# Minibinder variants against human cadherin-23

Target sequence: LQSSYEASVPEDIPEGHSILQLKATDADEGEFGRVWYRILHGNHGNNFRIHVSNGLLMRGPRPLDRERNSSHVLIVEAYNHDLGPMRSSVRVIVYVEDINDEAPVF

Starting binder, 77 residues: SIYKRKAKKAERKFKKFVKENEKKLSGKELVHELSDEFYGMDNFSVEYDKKKNTLTLEVALPGDDTLYVFTTPVKQQ

Computed backbone of the complex, before any changes:
Amino acid sequence: LQSSYEASVPEDIPEGHSILQLKATDADEGEFGRVWYRILHGNHGNNFRIHVSNGLLMRGPRPLDRERNSSHVLIVEAYNHDLGPMRSSVRVIVYVEDINDEAPVF
Amino acid sequence: SIYKRKAKKAERKFKKFVKENEKKLSGKELVHELSDEFYGMDNFSVEYDKKKNTLTLEVALPGDDTLYVFTTPVKQQ
Repeated sequence: LQSSYEASVPEDIPEGHSILQLKATDADEGEFGRVWYRILHGNHGNNFRIHVSNGLLMRGPRPLDRERNSSHVLIVEAYNHDLGPMRSSVRVIVYVEDINDEAPVF
Repeated sequence: SIYKRKAKKAERKFKKFVKENEKKLSGKELVHELSDEFYGMDNFSVEYDKKKNTLTLEVALPGDDTLYVFTTPVKQQ
């Protein structure tokens, strides 16, 4: 279990592509079927989405724009019903890599 | 319960949107539009299964111990 995650993605990462697999456990590493995920903060631009039941962070419906945000700090909440209504959150930092090398500038 | 009512509302919105758009949008486009349409409602995820040509909505409501899963076929043409 990590308290913070980081990933780097190219600016032109296609919608639906995987960015980072999150895994939250409450001291029981073998019981993941009851952990549900959501992005609490940092997804104002709707650039990311997370799969509710498996924690896969993906590029969402809106494209990344490095000139607007060279990085995104997300707060992802994990919710575990099996051990009571417990919640935890982790910080995920997604760095947007410059892909503006697609055309050499003369 | 209030949670079942919220989940039913989400199910109806999901299936209505698919029915209204399935003939003009691909499965991937439906995921795109639904992800944008449900933005701000949190605790939802949508997935397209290309092999089965189905869309699945998962809903986890804070305070509820049930994962609600709704699947609908995509009827092209």

The site on cadherin-23 spans both strands and loops. The target's strands present aromatic side chains (Trp36, His51, Tyr79) among arginines (Arg38, Arg49, Arg87). Its loops contribute Glu15, the polar Asn43, His44 and Asn46, the Val52–Ser53 and Pro61–Arg62 pairs, and His81. All structures and outcomes here are computed rather than measured, so every statement about binding is a prediction.

Each trial is compared with the running best. At first this is the starting design, which has no reliable modelled position on the target.

## The binder's second helix, strands and loops

Trial 1 combines H32D in the binder's second helix with P62E in a loop, and is predicted to destabilize the complex. Both substitutions add negative charge, but neither design docks with confidence, so no contact explains the result.

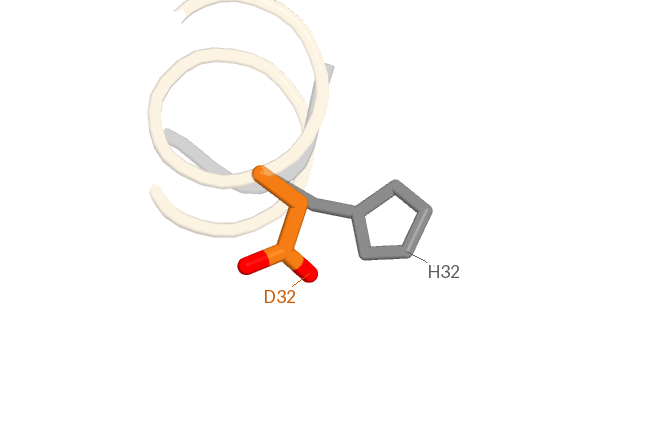
H32D with the old binder laid onto the new pose, the old side chain gray and the new one orange; target residues, blue in the close-ups, are too distant to appear here. Here and below, any dashes link polar atoms that lie close in one sampled model; only those that persist from model to model count as bonds in the text.

Trial 2 makes E47Q in the first strand, and the predicted effect is negative. The substitution removes a charge while keeping the side chain's size. With the placement still uncertain, the loss cannot be tied to a target partner.

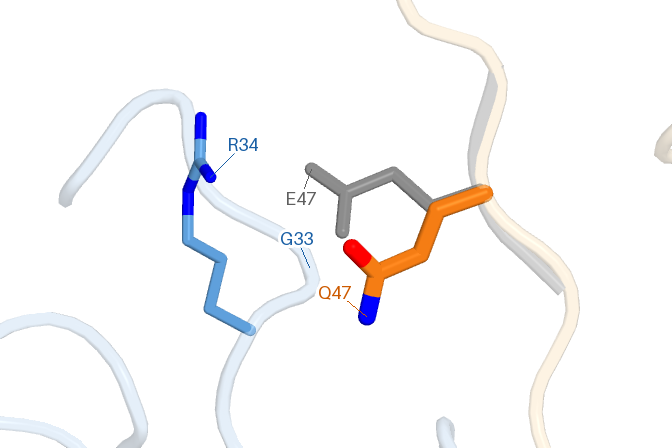
E47Q with target Gly33 and Arg34, the old binder laid onto the new pose.

In trial 3, F44V with P62Y weakens the modelled interaction. The first strand loses an aromatic ring and a loop trades its rigid proline for one, but there is no dependable pose in which to judge either change.

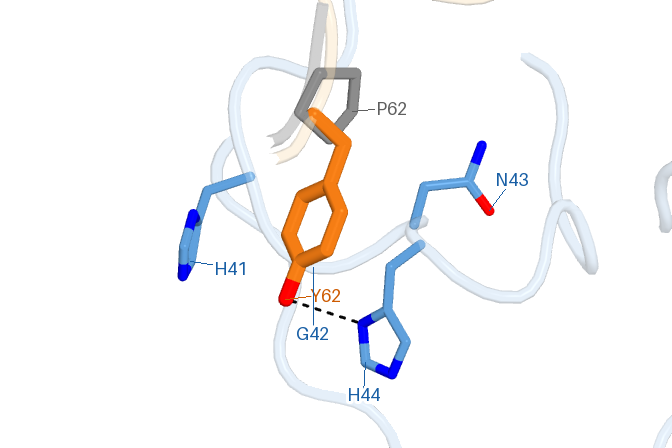
P62Y with target His41, Gly42, Asn43 and His44, the old binder laid onto the new pose.

Trial 4, E58K with G63Y, is predicted to be deleterious. It reverses a charge on the second strand and puts a bulky residue in place of a flexible loop glycine. The binding mode remains unresolved, as does the cause.

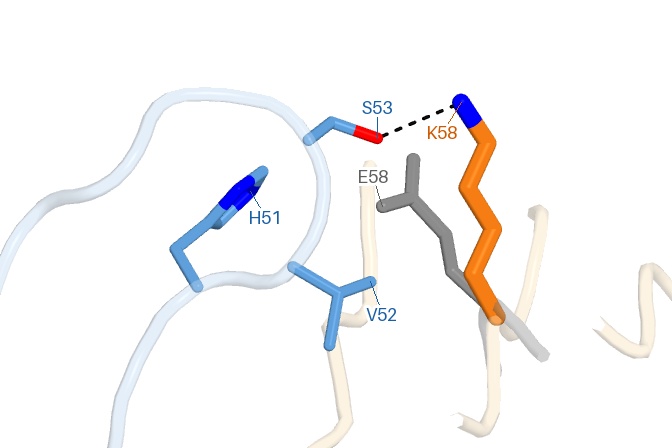
E58K with target His51, Val52 and Ser53.

Trial 5 enlarges a hydrophobic loop residue with L67W, and the modelled interaction gets weaker. The larger side chain does not settle the binder onto the target, and the starting design remains the running best.

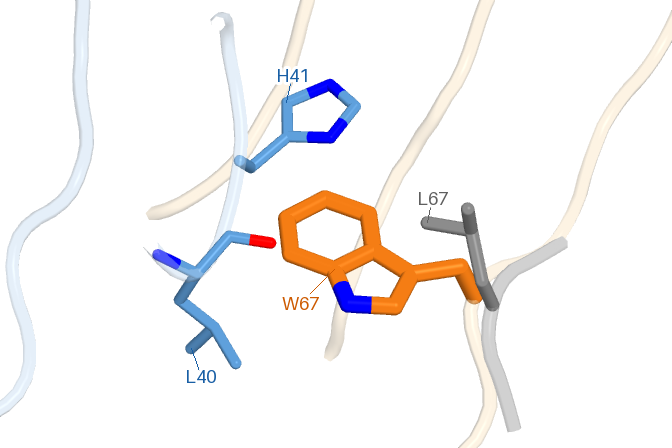
L67W with target Leu40 and His41, the old binder laid onto the new pose.

## The target surfaces around Pro61 and His81

Trial 6 pairs D36F with L61F and is predicted to stabilize the complex. The binder now has a well-defined pose. Its Phe36, on the second helix, rests against target Pro61 and Arg62, while its loop residue Phe61 only grazes target Tyr79. A proline ring and an arginine's hydrocarbon stem plausibly suit a nonpolar neighbour, although this trial cannot divide the credit. Both substitutions carry forward.

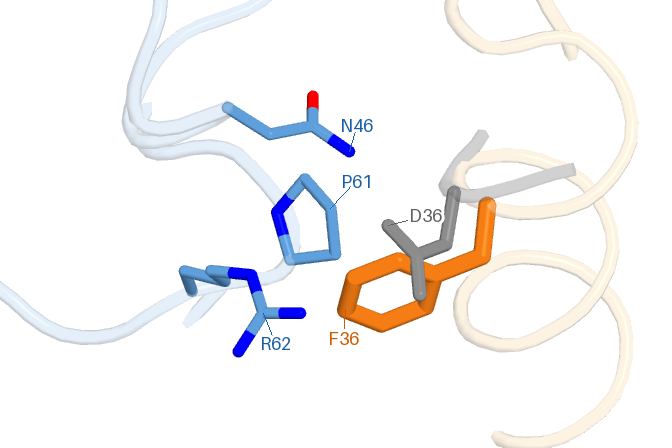
D36F with target Asn46, Pro61 and Arg62.

With F36M and D65G, trial 7 strengthens the modelled interaction. Binder Met36 keeps the packing against target Pro61 and Arg62, and binder His32 gains a hydrogen bond to that proline's backbone. In the loop, where Asp65 lay against target His81, Gly65 just brushes target Trp36 and His81. Flexible methionine may seat the helix better, or glycine may relax the loop. Both join the running best.

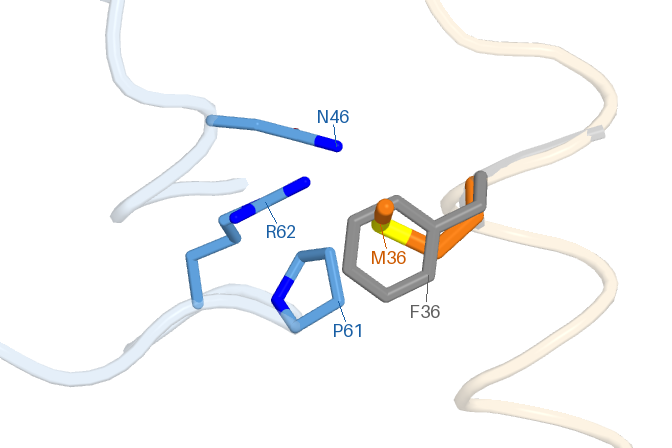
F36M with target Asn46, Pro61 and Arg62.

Trial 8 introduces H32D and M36D, and is predicted to be strongly deleterious. In the running best, His32 hydrogen-bonds to target Glu15 and lies against both Glu15 and Pro61, with Met36 covering the adjacent patch. The variant no longer docks reliably. Aspartate at position 32 probably repels Glu15, and both new side chains offer less packing surface. Neither is kept.

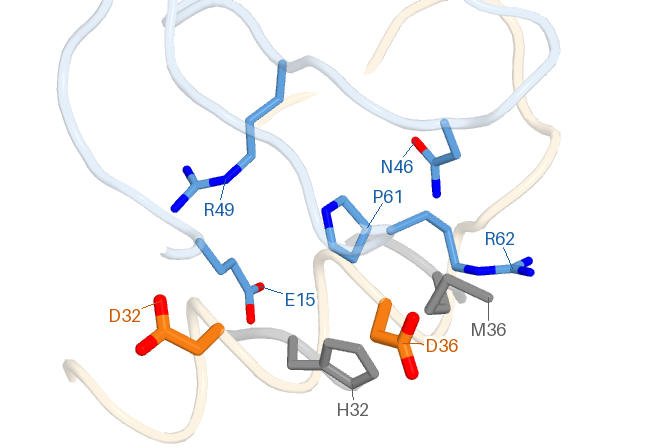
H32D and M36D with target Glu15, Asn46, Arg49, Pro61 and Arg62.

For T66G, in trial 9, the predicted effect is negative. The binder's loop residue Thr66 has no persistent target partner, and glycine only skims target Trp36. Elsewhere, binder Glu47 loses a salt bridge with target Arg49 and gains a hydrogen bond to target His51. That exchange or a looser loop could be responsible, and Thr66 stays.

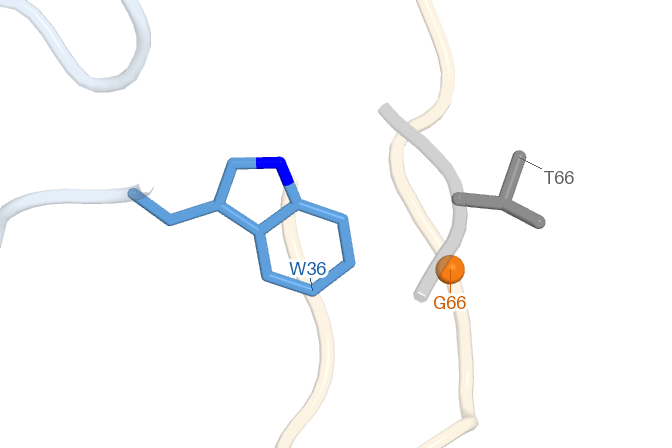
T66G with target Trp36.

Trial 10 combines H32D with G63D, and the modelled interaction gets much weaker. The defined pose is lost, along with the contacts of binder His32 to target Glu15 and Pro61 and the faint contact of binder Gly63 to target His81. Every variant containing H32D fares worse, which fits repulsion from Glu15, but each also carries another substitution. The trial 7 design remains the running best.

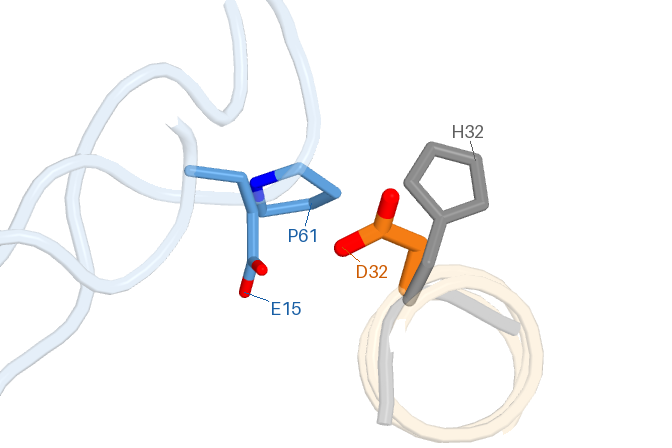
H32D with target Glu15 and Pro61.

## The helix opposite target Arg49, Pro61 and Arg62

Trial 11 makes S35Y in the second helix and is predicted to stabilize the complex greatly. Ser35 touched only target Pro61. Tyr35 packs against both Pro61 and Arg49, and its backbone hydrogen-bonds to target Asn46. The ring probably fills space that serine cannot reach.

The wider interface also shifts. Binder Glu47 gains a hydrogen bond to target His51, and binder Ala60 settles against target Tyr79. Binder His32 and Tyr39 lose their hydrogen bonds to the backbones of target Pro61 and Asn43, respectively, and binder Asn43 leaves target Arg38. S35Y alone produces the net gain and is carried forward.

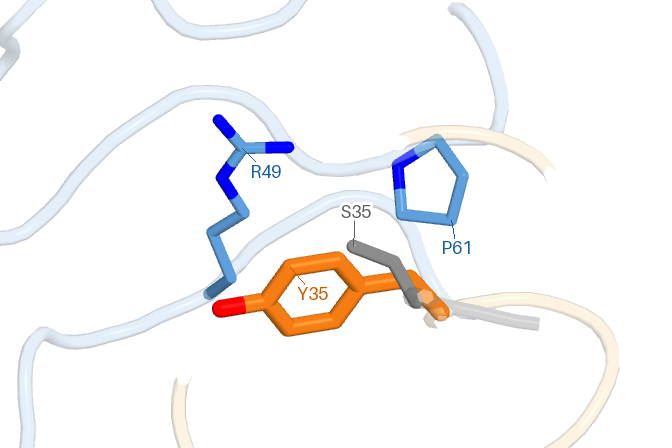
S35Y with target Arg49 and Pro61.

Trial 12, M36D with G65P, is predicted to be deleterious. Asp36 forms a salt bridge with target Arg62 in place of methionine's packing against Pro61 and Arg62. Pro65 meets target His81 more fully than glycine does, while binder Tyr39 stops packing against target His44. The new contacts apparently do not repay the losses, and both substitutions are dropped.

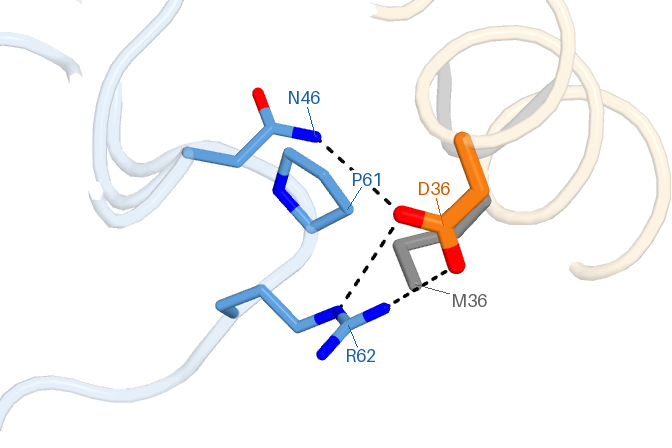
M36D, in the variant that also has G65P, with target Asn46, Pro61 and Arg62.

Trial 13 makes M36D alone, and the modelled interaction weakens. The salt bridge with target Arg62 again replaces the packing. Binder Ser45 gains contact with target Val52, but the backbone of binder Tyr35 loses its hydrogen bond to target Asn46. Nonpolar coverage seems worth more here than a charge pair, perhaps because aspartate must shed water to form it. Met36 is retained.

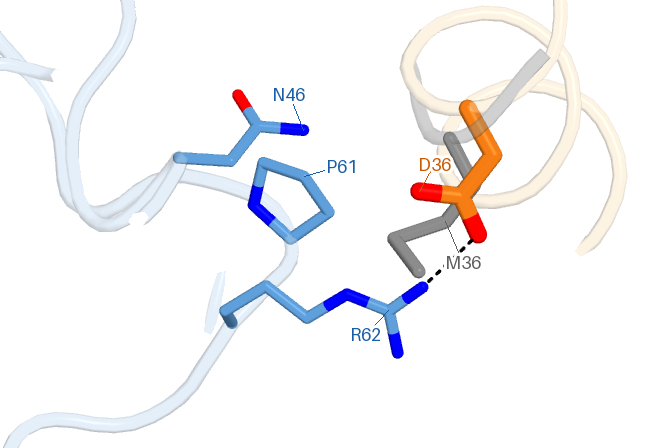
M36D with target Asn46, Pro61 and Arg62.

## The strands and loop facing target Val52, Ser53 and Tyr79

In trial 14, F44S has a negative predicted effect. Either residue at this first-strand position makes only marginal contact with target Ile50 and Val52, and binder Pro62 even gains packing against target Arg38. The contacts do not explain the result. Phenylalanine may support the binder's own fold, and it stays.

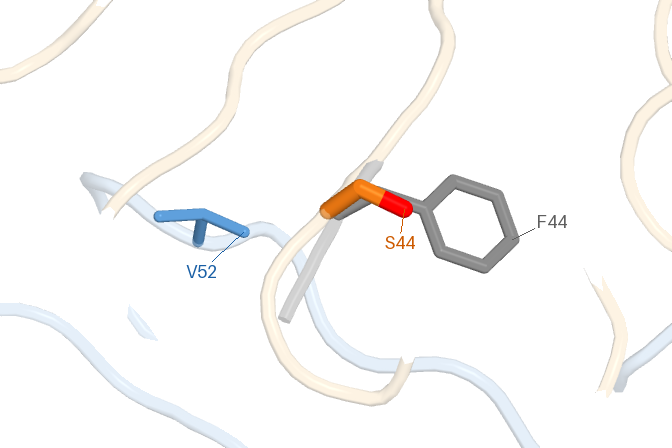
F44S with target Val52.

Trial 15 joins V59A to P62M and is predicted to destabilize the complex severely. Position 59, on the second strand, has no lasting target contact in either form. In the loop, Pro62 sits against target Tyr79 and Arg87, whereas Met62 reaches Trp36, Arg38 and Tyr79, and binder Ala60 loses its packing against Tyr79. Losing proline may loosen the loop, or alanine may leave the binder underpacked, but the trial does not separate these effects. The running best is unchanged.

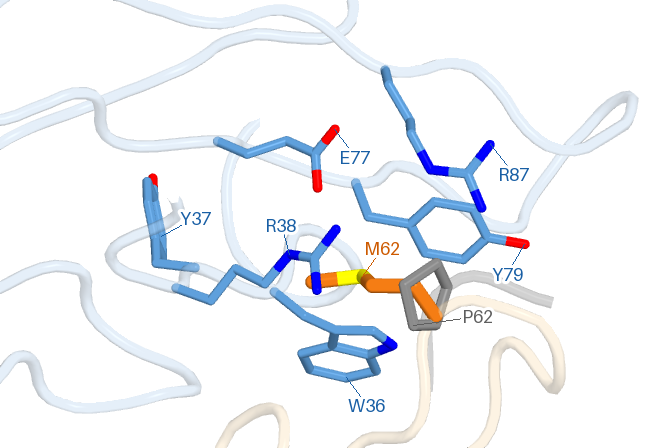
P62M with target Trp36, Tyr37, Arg38, Glu77, Tyr79 and Arg87.

With E58Q and F61R, trial 16 leaves the modelled interaction far weaker. Binder Glu58 hydrogen-bonds to both the side chain and the backbone of target Ser53, while Gln58 keeps only the side-chain bond. Arg61 gives up Phe61's light contact with target Tyr79 and finds no steady partner. Binder Pro62 also comes away from Tyr79, although binder Ser45 gains contact with target Val52. A poorer hold on Ser53 and a disturbed loop could both contribute, and neither substitution is kept.

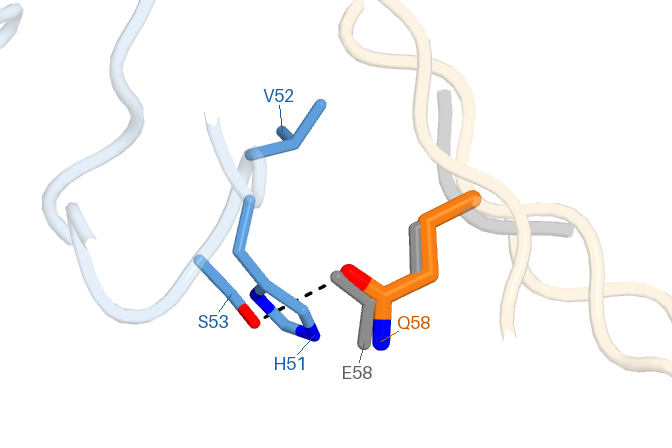
E58Q with target His51, Val52 and Ser53.

## The interface as a whole

The best design overall comes from trial 11. It differs from the start by S35Y, D36M, L61F and D65G, and is predicted to form a much more stable complex, with a confidently modelled interface.

Final binder: SIYKRKAKKAERKFKKFVKENEKKLSGKELVHELYMEFYGMDNFSVEYDKKKNTLTLEVAFPGDGTLYVFTTPVKQQ

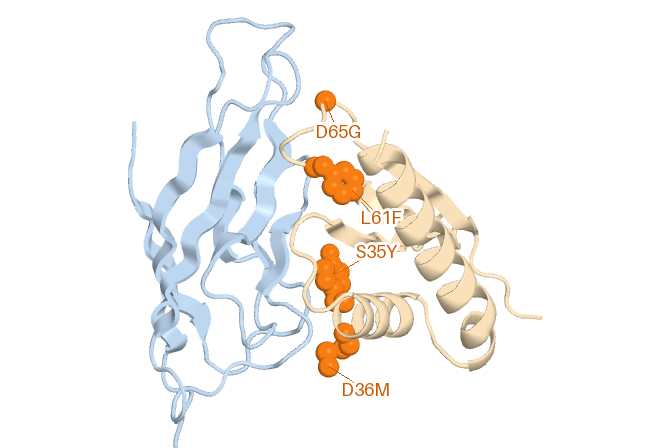
The final complex, with the target pale blue, the binder pale orange and the side chains that differ from the start as orange spheres.

The predictions favor a helix that covers target Pro61 and its neighbours. It calls for histidine at binder position 32 to hydrogen-bond with target Glu15, tyrosine at 35 to reach target Arg49, and a nonpolar side chain such as methionine at 36 against target Pro61 and Arg62. Tyr35 has the clearest individual support. Just beyond the helix, binder Tyr39 meets target His44 and Asn46, and binder Asp42 pairs with target Arg38, though neither position is varied here.

Along the strands, the favored contacts are polar: binder Ser45 bonds to the backbone of target Val52, Glu47 to target His51, and Glu58 to target Ser53. In the following loop they are largely nonpolar, with compact Ala60 and Pro62 against target Tyr79, and Ala60 and Leu67 against target Trp36.

The predictions argue against aspartate at binder position 36, even with its salt bridge, and against glutamine at 47 or tryptophan at 67. They also disfavor trimming Phe44 or Thr66, despite how little these touch the target. On the evidence of paired substitutions only, they favor keeping acidic side chains away from position 32 and leaving Glu58, Val59, Phe61 and Pro62 in place.